# Reshaping a nanobody against archaeal UMP kinase

A tyrosine sits in a loop of an archaeal UMP kinase, with acidic residues on one side and a lysine on the other. This loop and its neighbouring surface form the target site for a 122-residue nanobody. All structures and outcomes here are computational predictions, untested by experiment.

Target sequence: MKNNTVVYAVGGSVVQENLDQLQELTSALQSNRQVVVVTGAGDLNRYQAASSGNKGEKDLIGIKATRLHAQTVLTEMDETYGKIPETPEEIKEAASTGQNIVMGGLVPGYSTDAVAATVAELLDAKLYIATTVDGIYTDDPQSNQEAEKLDKINISRLINMVSGKNKPGKYSVIDESAARIIQRSKIQTLVFKAETENISSPEESSHTRIEFTEEE

Starting binder: QVQLQESGGGLVQAGGSLRLSCAASGTTIRNNNSGWYRQAPGKEREFVATIFRTGNTNYADSVKGRFTISRDNAKNTVYLQMNSLKPEDTAVYYCAVFERLRGLLGEGDDYWGQGTQVTVSS

Numbering runs sequentially along each chain rather than following an antibody scheme. Initially, the binder's CDR2 meets target D78 and E79, its CDR3 reaches the tyrosine, Y81, and its framework covers target T97 and G98. Each round edits the template, the best binder so far.

## 1. Positions 52 and 110

Changing F to L at position 52 and D to E at position 110 probably makes binding far looser than the template's. Binder F52, in CDR2, originally rests against target E79 and Q99, while D110, in CDR3, engages target Y81 and K83. The variant cannot be placed reliably, so ring loss and acid lengthening both remain suspects.

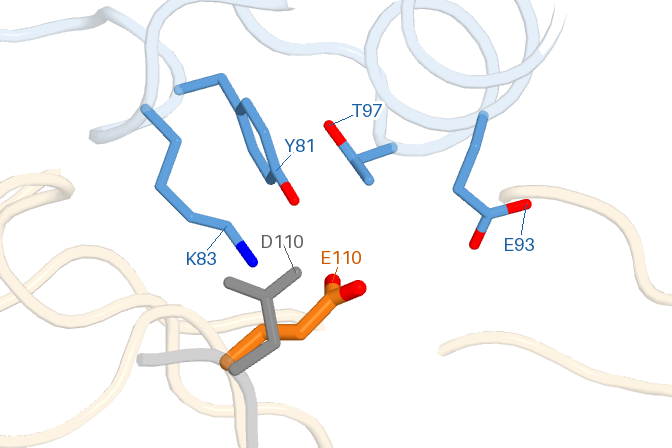
D to E at position 110, overlaid on the template pose near target Y81 and K83, with the old side chain gray, the new orange and target residues blue. Only one of the repeated predictions is pictured each time, with dashes for its possible hydrogen bonds; the text counts only contacts that most of the models share.

## 2. Positions 59 and 108

The variant with Y to L at position 59 and G to P at position 108 is predicted to engage more strongly. CDR2 position 59 makes no lasting contact either way. The proline adds packing against target K83, which also gains a salt bridge from binder D109. A stiffer CDR3 may help. This variant becomes the template.

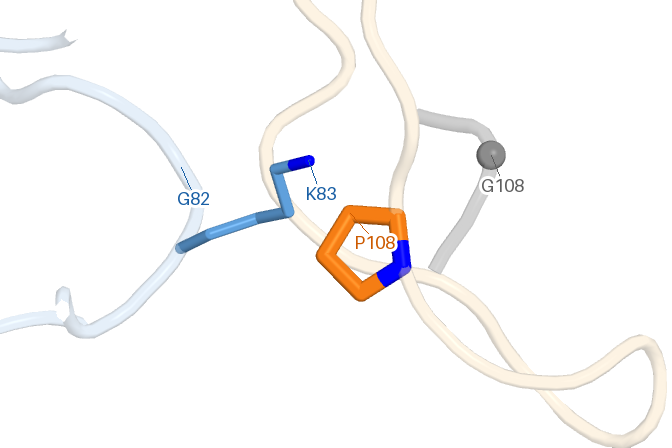
G to P at position 108 near target G82 and K83, with the old binder overlaid on the new pose.

## 3. Positions 33 and 98

With N to L at position 33 and F to D at position 98, predicted binding is much weaker, and no dependable pose emerges. Binder N33, in CDR1, normally hydrogen-bonds to target Q99 and the T80 backbone, which a leucine side chain cannot do. In CDR3, aspartate puts a charge where F98 lies against target Y81, T97 and Q99.

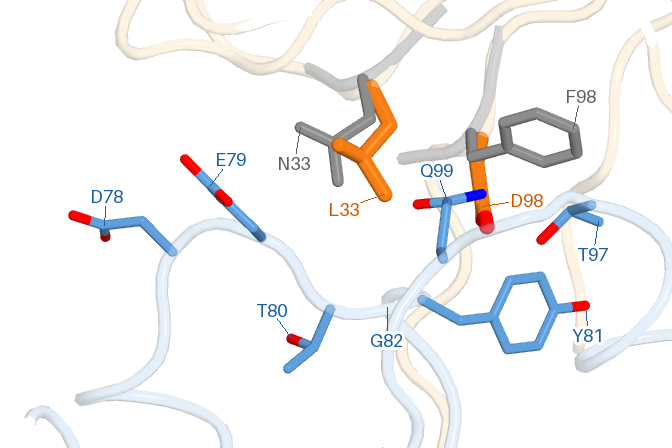
N to L at position 33 and F to D at position 98, overlaid on the template pose near target T80, Y81, T97 and Q99.

## 4. Positions 52 and 98

The binder bearing F to H at position 52 and F to Y at position 98 is expected to engage far less tightly. Both template phenylalanines touch target Q99. Their replacements remain aromatic but add polar atoms, and the pose becomes uncertain, suggesting that aromaticity alone is insufficient at one or both positions.

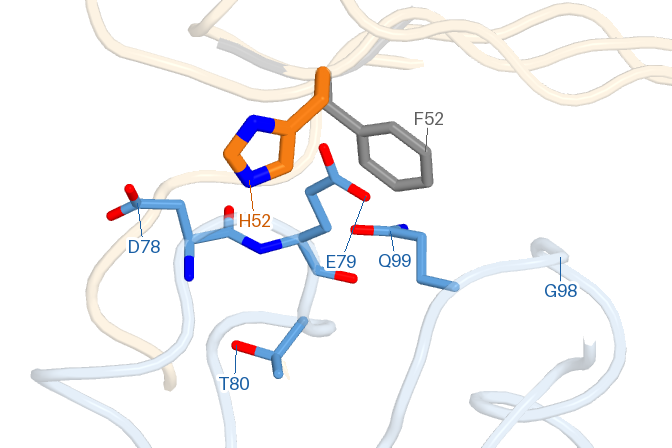
F to H at position 52, overlaid on the template pose near target E79 and Q99.

## 5. Positions 52, 100 and 110

Together, F to A at position 52, R to F at position 100 and D to N at position 110 lower predicted affinity. Binder R100, in CDR3, hydrogen-bonds to the backbone of target L74, M77 and T80; phenylalanine instead leans on target L74 and G82. Binder A52 loses target Q99 but keeps E79, and N110 retains target Y81. Losing the arginine's network is a plausible cost.

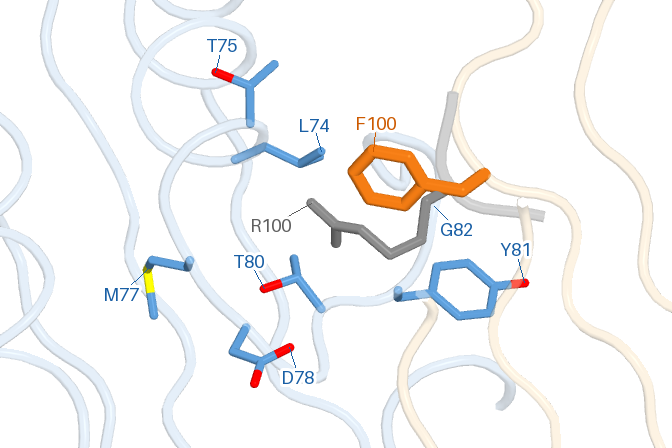
R to F at position 100 near target L74, M77, T80 and G82.

## 6. Positions 50 and 110

T to V at position 50 with D to N at position 110 seems to enhance predicted affinity. In CDR2, valine gives up a hydrogen bond to the target T97 backbone and only grazes the surface. Binder N110 preserves the hydrogen bond and packing with target Y81. The contacts do not explain the gain, but both edits enter the template.

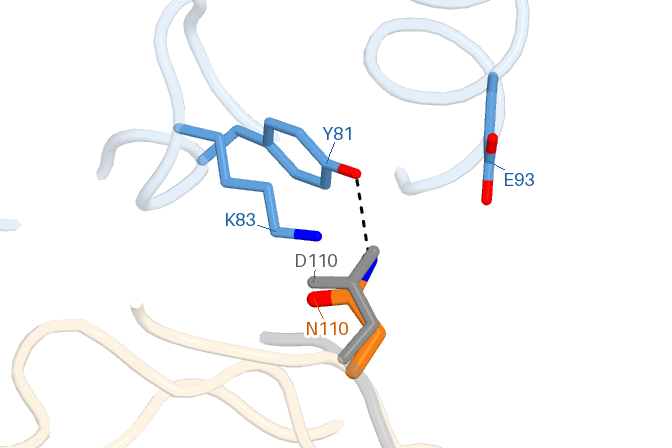
D to N at position 110 near target Y81 and K83.

## 7. Positions 33 and 109

N to D at position 33 with D to N at position 109 probably loosens binding greatly, leaving no trustworthy pose. Aspartate lacks the amide donor that binder N33 can offer the target T80 backbone, and brings negative charge toward target D78 and E79. In CDR3, neutral N109 cannot keep the salt bridge to target K83.

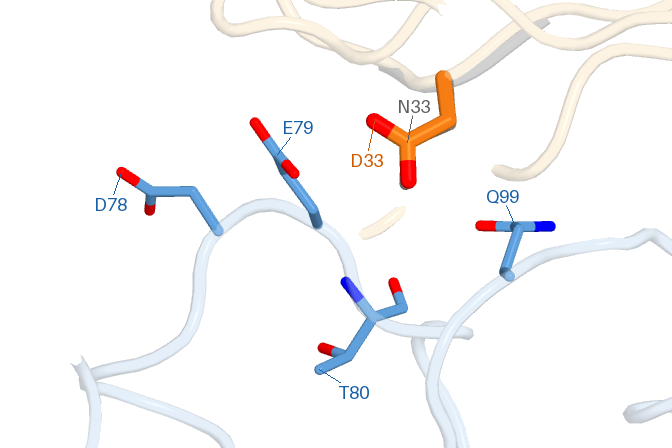
N to D at position 33, overlaid on the template pose near target E79, T80 and Q99.

## 8. Positions 58 and 100

The variant with N to G at position 58 and R to E at position 100 is predicted to engage far less strongly, and its placement is unresolved. Binder N58, in CDR2, only brushes the template's target. Suspicion therefore falls on position 100, where an acid replaces a hydrogen-bond donor facing target backbone carbonyls and D78.

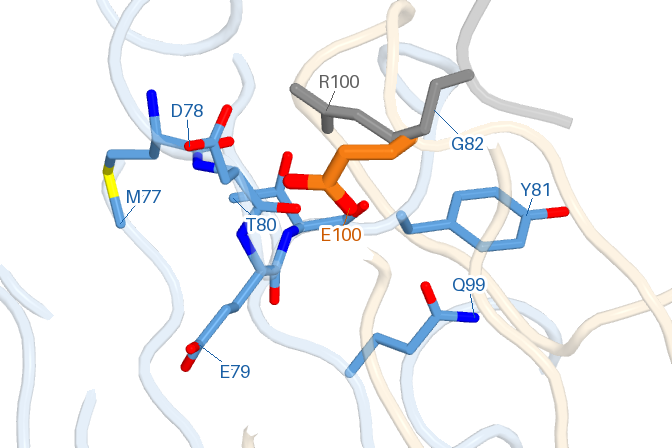
R to E at position 100, overlaid on the template pose near target M77, D78 and T80.

## 9. Positions 54 and 110

With T to S at position 54 and N to I at position 110, predicted binding is much weaker, without a convincing pose. Binder T54, in CDR2, contacts target D78 and hydrogen-bonds to E79; serine keeps the hydroxyl but loses a methyl group. Isoleucine cannot reproduce the side-chain hydrogen bond to target Y81.

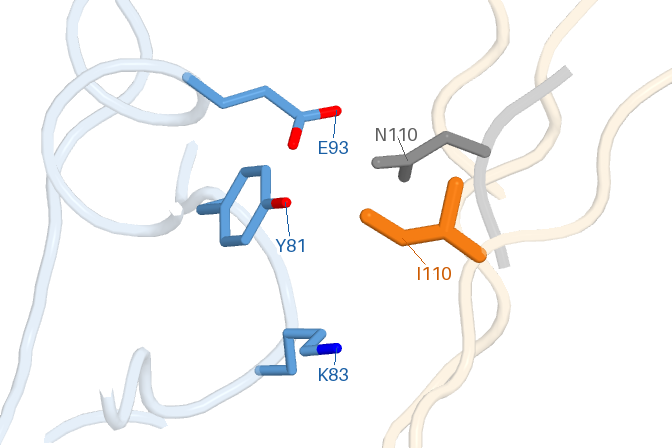
N to I at position 110 near target Y81 and K83.

## 10. Positions 101, 107 and 110

The binder bearing L to P at position 101, E to Q at position 107 and N to D at position 110 is expected to engage more tightly. Within CDR3, P101 gains packing on target L74, while position 107 still makes no persistent contact. Restored D110 holds target Y81 and adds a salt bridge to K83, and binder F98 regains its contact with Y81. All three edits carry forward.

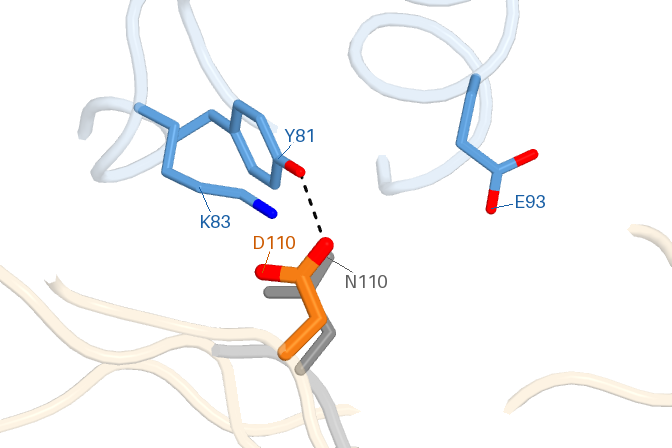
N to D at position 110 near target Y81 and K83.

## 11. Positions 53 and 110

R to P at position 53 with D to W at position 110 sharply lowers predicted affinity. CDR2 position 53 only skims target D78 either way. Tryptophan spreads over target Y81, E93 and T97 but forfeits the hydrogen bond and salt bridge. The binder shifts, suggesting that the bulky ring fits poorly, although proline may also distort CDR2.

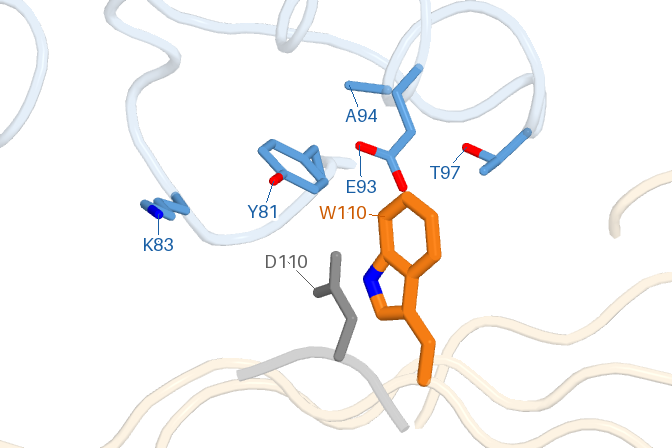
D to W at position 110 near target Y81, K83, E93 and T97.

## 12. Positions 50 and 101

V to T at position 50 with P to L at position 101 seems to diminish predicted affinity greatly. Both restore starting residues. Threonine recovers its hydrogen bond to the target T97 backbone, while leucine loses the contact with target L74. The pair V50 and P101 thus matters, though their separate shares are unknown.

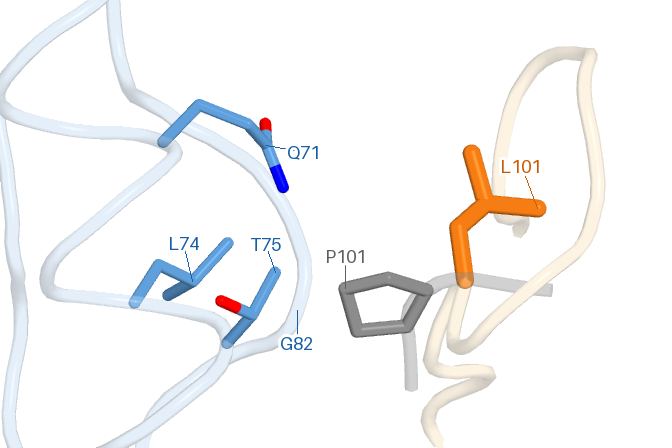
P to L at position 101 near target L74 and T75.

## 13. Positions 100 and 110

R to N at position 100 with D to S at position 110 probably makes binding far looser. Asparagine hydrogen-bonds to target T80, G82 and Q99 but abandons the L74 and M77 backbone. Serine loses target Y81 and K83, and the pose moves. Both side chains may be too short for their predecessors' roles.

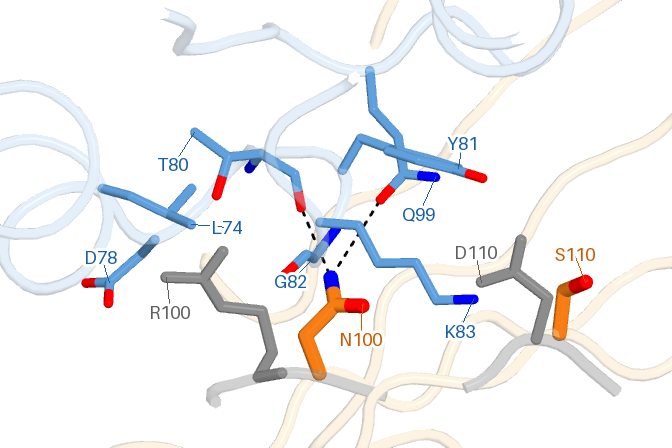
R to N at position 100 and D to S at position 110 near target L74, T80, Y81 and K83.

## 14. Positions 52 and 110

The variant with F to Y at position 52 and D to G at position 110 is predicted to engage much less strongly. Tyrosine preserves packing on target E79 and Q99 and adds a hydrogen bond to the G98 backbone. Glycine surrenders target Y81 and K83, and other CDR3 contacts slip, making it the likelier cause.

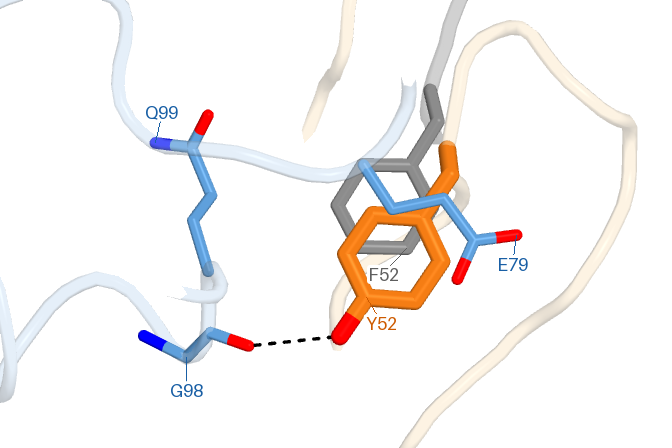
F to Y at position 52 near target E79, G98 and Q99.

## 15. Positions 98 and 109

With F to L at position 98 and D to Y at position 109, predicted binding is far weaker. Leucine keeps target T97 and Q99 but misses Y81, while tyrosine forfeits the salt bridge to target K83. Binder R100 also loses much of its backbone bonding, suggesting that these CDR3 contacts support one another.

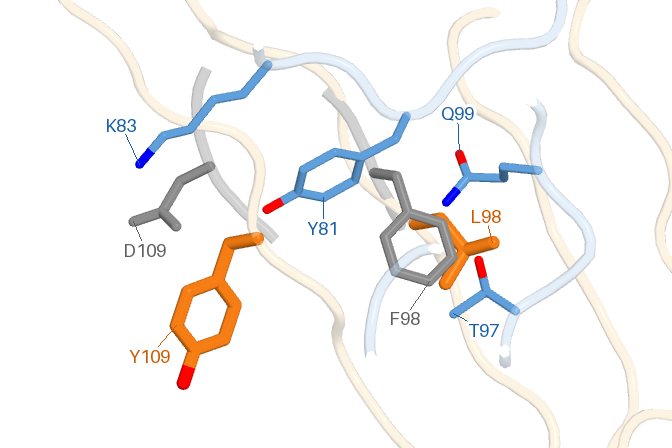
F to L at position 98 and D to Y at position 109 near target Y81, K83, T97 and Q99.

## 16. Positions 52 and 98

The binder bearing F to K at position 52 and F to Y at position 98 is expected to engage far less tightly, with no reliable pose. Lysine could in principle pair with target E79 but lacks a flat packing surface. Tyrosine adds a hydroxyl near target Y81, T97 and Q99; as in round 4, its effect cannot be separated from position 52's.

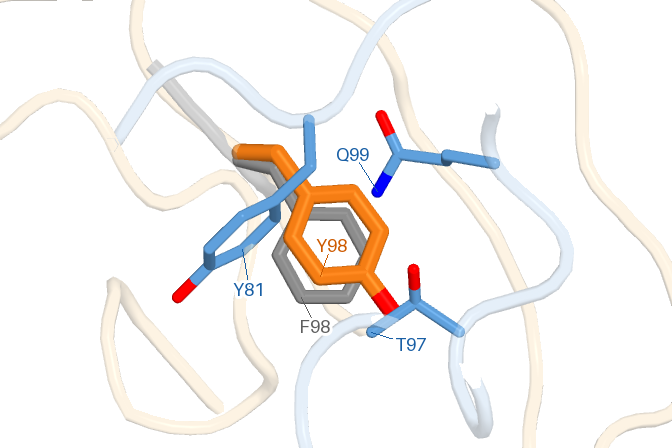
F to Y at position 98, overlaid on the template pose near target Y81, T97 and Q99.

## What the target favors

The best design comes from round 10 and differs from the start by V50, L59, P101, Q107 and P108. Its interface is confidently modelled, and its predicted binding is far stronger than the starting binder's.

Final binder: QVQLQESGGGLVQAGGSLRLSCAASGTTIRNNNSGWYRQAPGKEREFVAVIFRTGNTNLADSVKGRFTISRDNAKNTVYLQMNSLKPEDTAVYYCAVFERPRGLLGQPDDYWGQGTQVTVSS

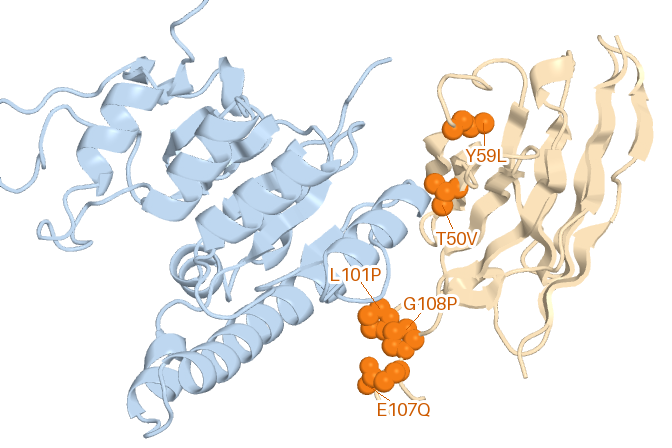
The final complex, with the target pale blue, the binder pale orange and changed side chains as orange spheres.

Although no edit was tested alone, the predictions favor a long, positive donor, binder R100, against the target's L74 to T80 backbone, and an amide, N33, against target T80 and Q99. They favor phenylalanines at binder positions 52 and 98, flanking target Q99. Binder T54 and N56 hydrogen-bond to target E79, while the unedited framework residues Y37 and F47 cover target T97.

Target Y81 appears to want a compact hydrogen-bonding partner at binder position 110: asparagine serves, and aspartate can also join D109 in pairing with target K83. Prolines at binder positions 101 and 108 add packing on target L74 and K83, and valine at position 50 accompanies the better designs.

The predictions argue against acids at binder positions 33, 98 and 100, against removing the charge at 109, and against tiny or bulky hydrophobic residues at 110. A new hydrogen bond elsewhere is no assurance that such losses will be repaid.